Side-chain swaps in a minibinder for a histidine triad nucleotide-binding protein

The chemical problem at this site is that greasy and charged side chains lie close together, many of them on loops. A helical binder has to cover isoleucine, leucine and phenylalanine while accommodating nearby arginines and glutamates, which are costly to remove from water. The target is a histidine triad nucleotide-binding protein from the Terrabacteria group.

Target sequence: MTTDHDSTCIFCRIVAGEFGTIFVAESSYSVAFRDLEPQAPTHVLVVPRRHISALRDLTPADAELAADLLFLARTVAEQEEIMDGGYRVLTNDGADAGQTVRHLHFHVLGGAPLSVPLG

Starting minibinder, 63 residues: DRNEEELAQYLRMLKLLMKDLIEKLEKIESGDADEETYDRFDQAAAMAILVIRRIYVALEEMQ

Here is the predicted structure of the unmutated complex.
């Protein structure tokens, strides 16, 4: 399910500027900001401005948003200077994957060797 | 410098989070809180803890 804003979603509140979060990058459809519990020297979240709960809630009608999310993730990697060493982009959908905030977000991780296990 | 800018950003975030927390606490104390009030309080409190930790790290790095 998608809505323009969910007042009980922490990422919606961040996108609305309620806490003065600095966006390290932003685009027409998305914003990027640092994770407060970084798991790597670079750990940035790329988030749609609209409330979309998870990857499963993207539809073909959201093609421009989907592309925008990926391009902003690449822009973050360029700005953070982690392209040469390599970086990881991932998103989690649902409890088994460890999704804790129900607002679609991509993690951009890099700046040092990352933990390899996928499961 | 980068560390001073980061510290200033986190301090501003903490101030806004504390204002939100105080507002929610007043609703709870007066009996005007609903489920949304508690949910938003929990979110802001959890975020404030993380922001305080970032402030502490920034202060240590400036030594």
């Amino acid at each position: 399910m998608t809505t323009d804003h969910d007042s009980t979603c922490i990422f919606c509140r961040i996108v609305a500027g309620e806490f003065g979060t600095i966006f390290v990058a932003e685009s027409s459809y998305s914003v990027a900001f640092r994770d407060l519990e970084p798991q790597a020297p670079t750990h940035v979240l790329v988030v749609p401005r609209r409330h979309i709960s998870a990857l499963r809630d993207l539809t073909p009608a959201d093609a421009e948003l989907a592309a925008d999310l990926l391009f902003l993730a690449r822009t973050v990697a360029e700005q953070e200077e982690i392209m040469d060493g390599g970086y990881r982009v991932l998103t989690n959908d649902g409890a088994d994957a460890g999704q804790t905030v129900r607002h679609l977000h991509f993690h951009v991780l890099g700046g040092a060797p990352l933990s390899v296990p996928l499961g | 410098d980068r560390n001073e800018e980061e510290l200033a950003q986190y301090l501003r975030m903490l101030k806004l989070l504390m204002k939100d927390l105080i507002e929610k606490l007043e609703k709870i104390e007066s009996g005007d809180a609903d489920e949304e009030t508690y949910d938003r309080f929990d979110q802001a409190a959890a975020m404030a803890i993380l922001v305080i930790r970032r402030i502490y790290v920034a202060l240590e790095e400036m030594q």

All structures and binding outcomes here are computed, not measured. Swaps always refer to the binder, and each trial is compared with the parent sequence, meaning the best design up to that point.

Trial 1 introduces E6Y and L16I in helix 1 and Q43M in helix 2, and predicted affinity improves. Binder E6 has no steady partner, whereas tyrosine lies against target I22 and R34 and hydrogen-bonds to the latter. Binder I16 keeps target F19 and adds E18. Methionine at 43 gives up hydrogen bonds to target T8 and R13 and contact with I10, only grazing T100 and V101. The pose shifts, bringing binder Q9 to the backbone of target I22 and binder Y10 to target L36. The tyrosine plausibly helps, though no swap is isolated. All three carry forward.

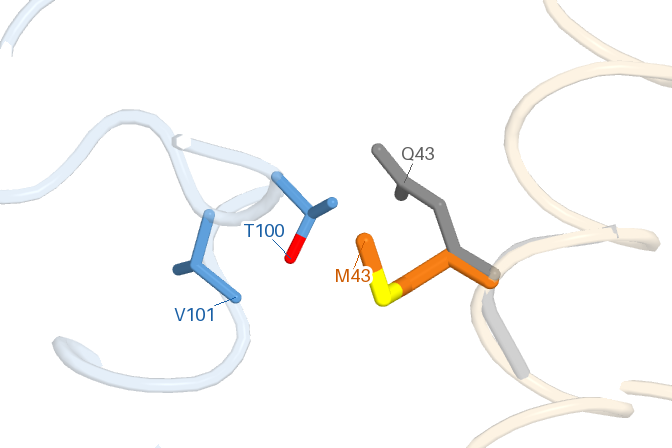
Q43M near target T100 and V101, with the old binder laid onto the new pose, the old side chain gray, the new one orange and target residues blue. These views use one predicted model apiece and draw its polar contacts as dashes; the text goes by what most predictions agree on, which may be fewer bonds.

Trial 2 makes Y6E, R12N and R54Q, and predicted binding moves downward. The tyrosine's contacts vanish. Binder N12 hydrogen-bonds to the target backbone at F19 instead of E18 and no longer covers F19 and G20. In helix 2, Q54 holds target L36 but loses P38. Less buried surface may explain the drop, and the parent sequence stays.

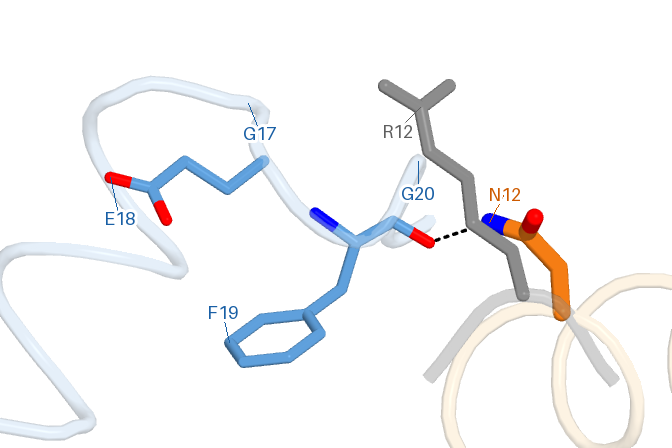
R12N beside target G17, E18, F19 and G20.

Under E5D, I16L and D20E in trial 3, modelled binding is worse. Binder D5 loses a faint contact with target I22, and L16 misses target E18, although E20 preserves the salt bridge to target R13. The pose shifts and binder Y6 leaves target I22, suggesting that even conservative swaps can disturb contacts elsewhere. None is kept.

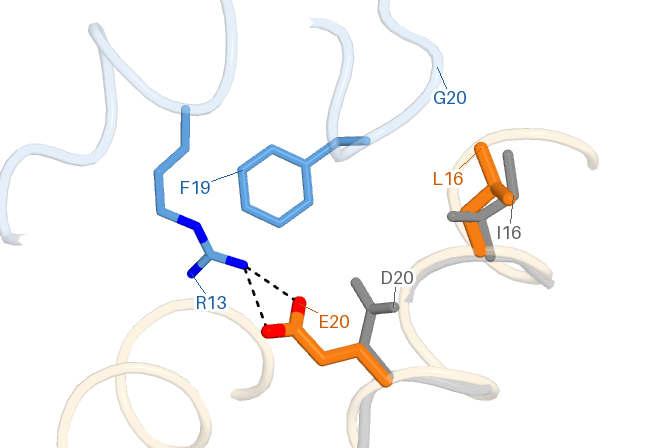
I16L and D20E with target R13, F19 and G20.

In trial 4, the computed outcome for E5W, Q9H and R12G is a large loss. Tryptophan finds no steady partner, histidine lacks glutamine's hydrogen bond to the backbone of target I22, and glycine abandons the target's E18 to G20 stretch. The pose moves, and glycine may also weaken helix 1. The set is dropped.

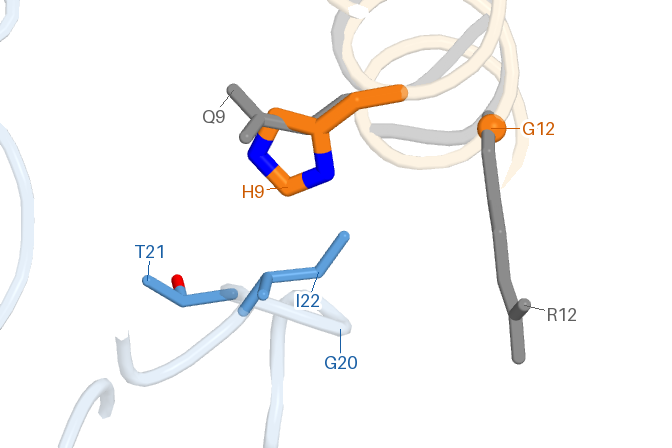
Q9H and R12G with target G20, T21 and I22.

Trial 5 combines E5R, R12N and M47F, which are predicted to benefit binding. Where binder M47 reaches only target I10, phenylalanine spans I10, F11, L36 and V101, a hydrophobic cluster that should suit a broad ring. Binder R5 settles against target I22, and N12 again bonds to the backbone of target F19, while R54 loses a backbone hydrogen bond to target L36. R12N also appears in the losing trial 2, so its own effect is unclear. All three join the parent sequence.

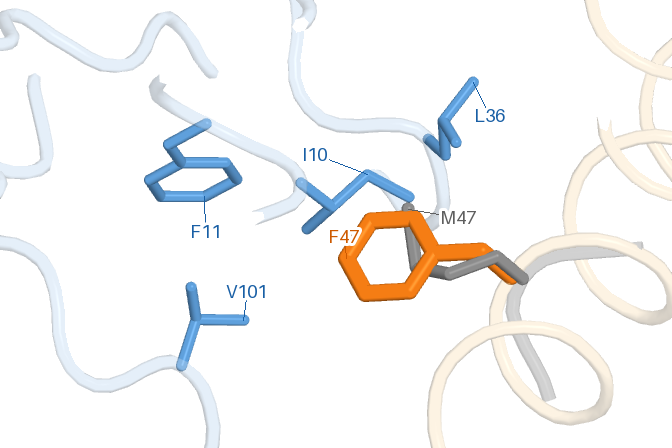
M47F with target I10, F11, L36 and V101.

Introduced in trial 6, R2M, R5L and D20A severely compromise predicted affinity. The variant cannot be placed reliably, so only the old contacts offer clues. Losing binder D20's salt bridge to target R13, and altering the contact with target I22, may outweigh any relief of repulsion between binder R2 and target R34. The swaps are discarded.

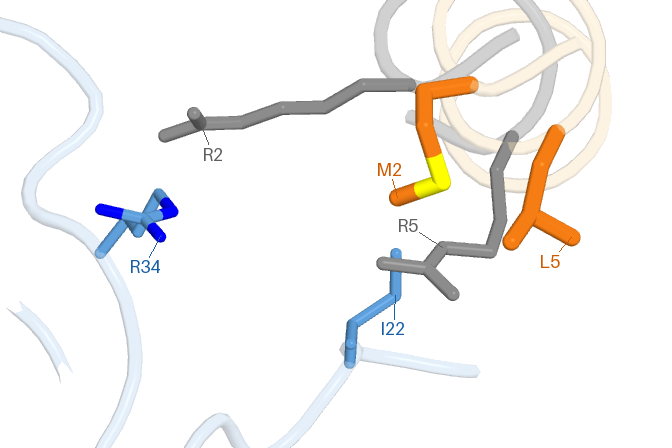
R5L and R2M near target I22 and R34.

With Q9L, R40Y and R54L in trial 7, expected binding falls steeply, and the parent sequence stands. No trustworthy pose emerges. Leucine cannot supply binder Q9's hydrogen bond to target I22, and the replaced arginines normally rest on target T8 and on L36 and P38, so several supports change at once.

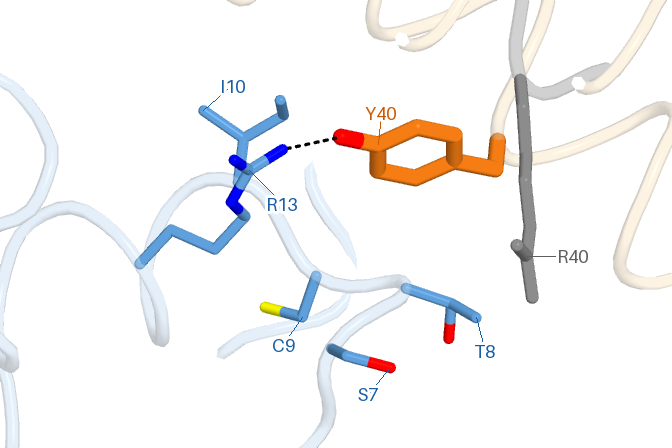
R40Y with target S7, T8, C9, I10 and R13.

Under trial 8's L17Y, E36V and R53E, predicted binding is far worse, and none is retained. In the parent sequence, L17 meets target F19, while E36 and R53 just brush target T8 and E37. Tyrosine might crowd the target's F19 and glutamate might repel its E37, but there is no dependable pose to check this against.

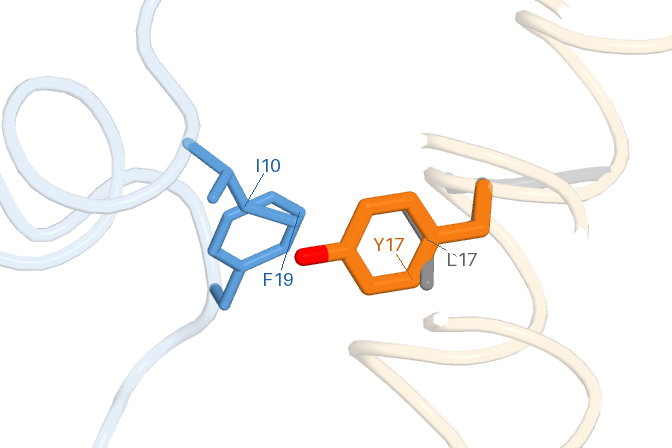
L17Y near target I10 and F19.

For V51A and R53K in trial 9, the computed outcome is a gain. These helix 2 swaps remove a contact with target L36 and a marginal one with E37, while binder M13 picks up target I14. The contacts do not clearly explain the improvement, though less bulk may let neighbours settle. Both carry forward.

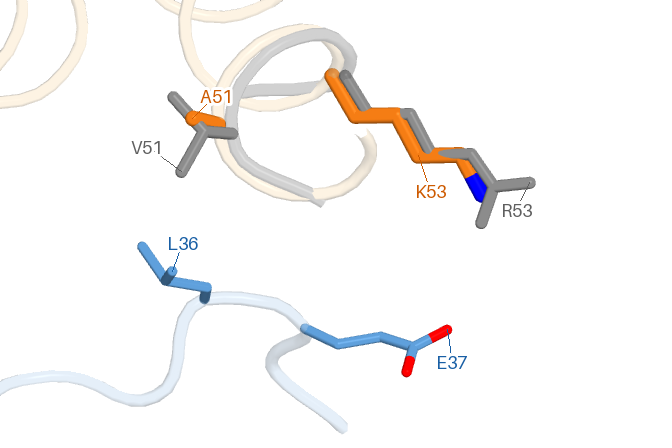
V51A and R53K near target L36 and E37.

Trial 10's R2H, L50E and R54V are predicted to be strongly detrimental, and are dropped. The binder's placement becomes uncertain. Its L50 normally lies across target L36 and E37, so glutamate would put charge beside both a hydrophobe and another acid. Valine at 54 probably lacks the reach to cover target P38.

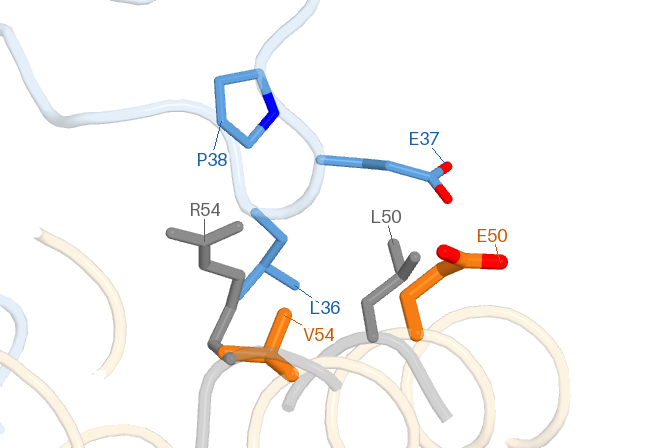
L50E and R54V with target L36, E37 and P38.

Trial 11 introduces Y6F, M13W and R54M, and modelled affinity is badly compromised, with no convincing complex. Phenylalanine lacks the hydroxyl that can bond to target R34. Binder M13 fits among target I14, F19 and L36, where rigid tryptophan may be too large, and position 54 loses its arginine too. The parent sequence stays.

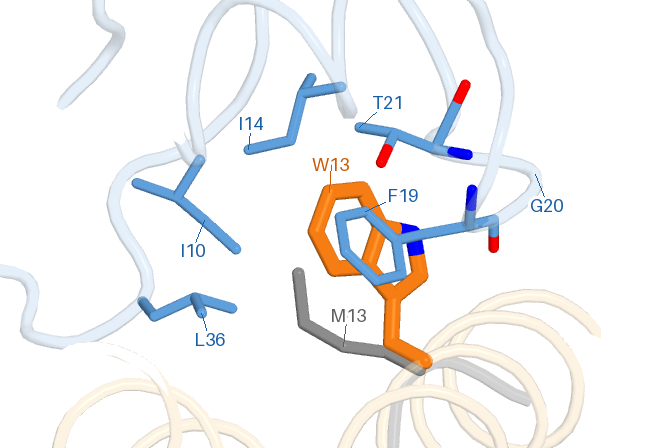
M13W with target I10, I14, F19, G20, T21 and L36.

Trial 12 makes A44S and E61K in helix 2, and predicted binding hardly moves. Serine only skims target R13, and position 61 has no steady contact with either charge. That fits two peripheral positions, and neither swap is adopted.

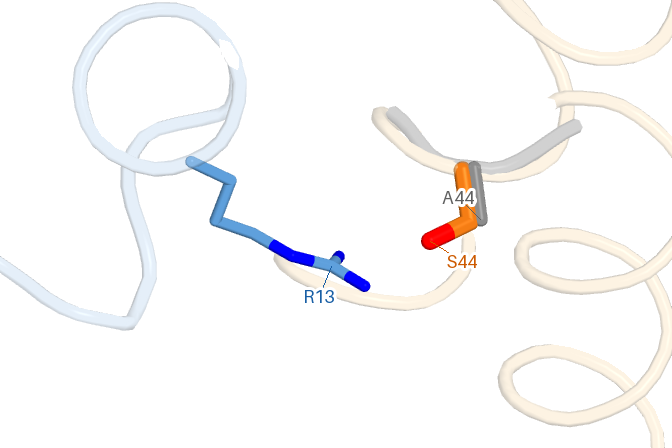
A44S near target R13.

Under Y6N, L50R and R54G in trial 13, computed binding is far worse. Binder R50 keeps leucine's contacts, and both it and K53 form salt bridges to target E37. However, binder N6 loses target I22 and R34, and G54 loses target L36 and P38. The new charge pairs apparently cannot repay the lost packing, and the set is discarded.

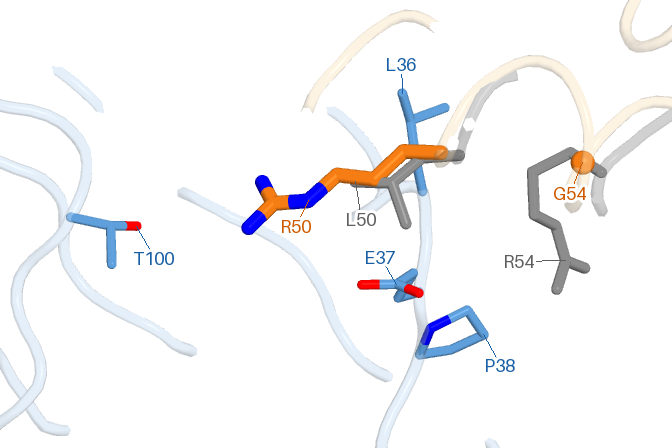
L50R and R54G with target L36, E37, P38 and T100.

In trial 14, the predicted outcome for R2Y, Y10F and R54I is a heavy loss, leaving the parent sequence unchanged. Binder Y10 and R54 both normally contact target L36, while R2 sits near target R34. Hydrophobic replacements are apparently not enough here, but with the pose unresolved the cause stays open.

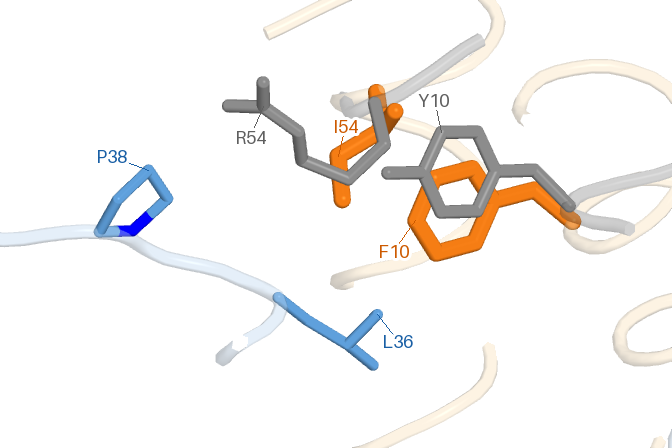
R54I and Y10F near target L36 and P38.

Trial 15's R5M, Y10I and D20Y are expected to harm binding greatly, and are not kept. No reliable arrangement is found. As in trial 6, the acid that pairs with target R13 is gone, this time alongside changes to side chains covering target I22 and L36.

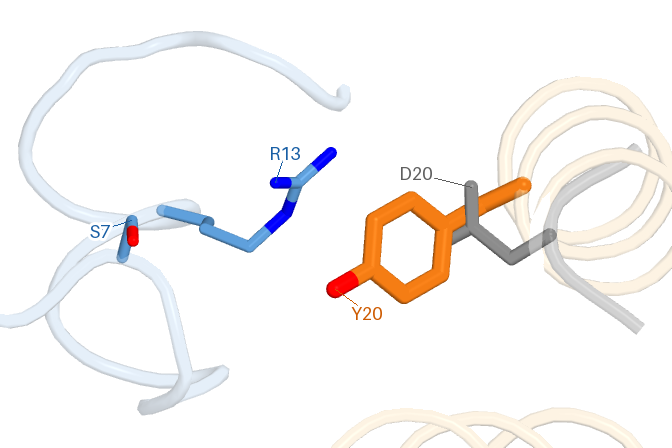
D20Y near target S7 and R13.

Introduced in trial 16, Y6I, R40G and R54A give a much lower predicted affinity. Isoleucine keeps none of tyrosine's contacts with target I22 and R34, while glycine and alanine scarcely reach target T8 and L36. Binder R5 also slips off target I22, and M13 off target I14. The shorter side chains seem unable to span the gap, and all are dropped.

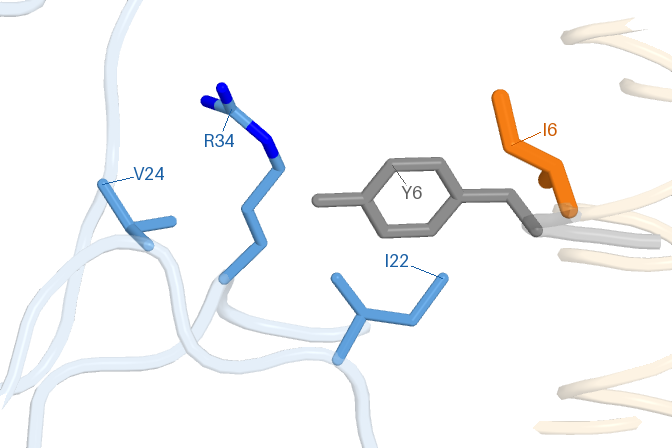
Y6I with target I22, V24 and R34.

With R5I, Y10I and E36S in trial 17, modelled binding goes sharply downward. The isoleucine at binder position 10 still meets target L36, but positions 5 and 36 retain only slight contact with target I22 and T8. Binder Y6, though unchanged, loses target I22 and its hydrogen bond to R34, which suggests it depends on its neighbours. These swaps are left out.

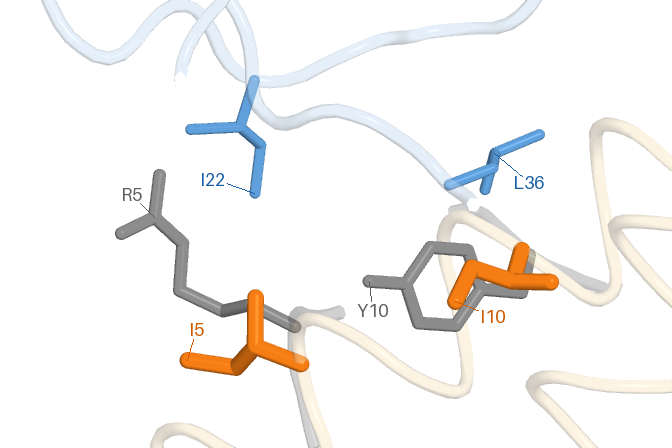
Y10I and R5I near target I22 and L36.

The best design overall comes from trial 9 and carries E5R, E6Y, R12N, L16I, Q43M, M47F, V51A and R53K. It is predicted to bind far better than the start, with a confidently modelled interface.

Final sequence: DRNERYLAQYLNMLKILMKDLIEKLEKIESGDADEETYDRFDMAAAFAILAIKRIYVALEEMQ

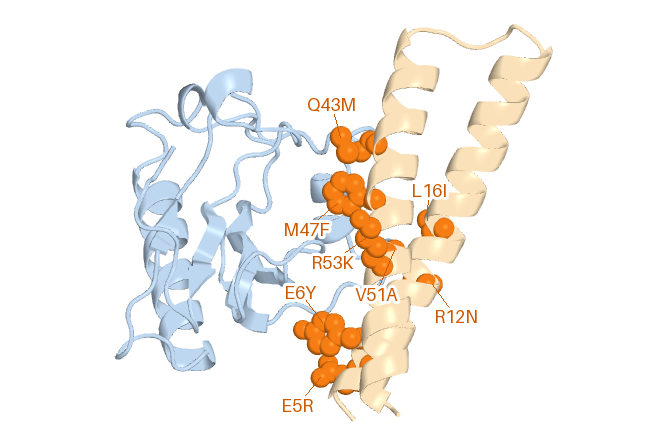
The final complex, with the target pale blue, the binder pale orange and side chains that differ from the start as orange spheres.

The predictions favor a hydrophobic centre with polar contacts around it. In the centre, that means an aromatic ring at binder position 47 for target I10, F11, L36 and V101, flexible or aliphatic side chains at 13, 16 and 17 around target F19, and binder Y10 and L50 on target L36. Around it, they favor binder Y6 for target I22 and R34, binder Q9 and N12 as amides for the target backbone, and binder D20 for target R13. Long arginines at binder positions 5, 40 and 54 cover target I22, T8 and the L36 and P38 pair, respectively.

Every set that replaces binder Y6, Q9, Y10, D20 or R54 is predicted to bind worse, although these swaps always come with others, so individual blame is an inference. The predictions argue against shortening the long contacting side chains, replacing hydrogen-bonding groups with grease, or trading packing for salt bridges. Binder position 51 can be small, and 44 and 61 appear tolerant of the swaps tried.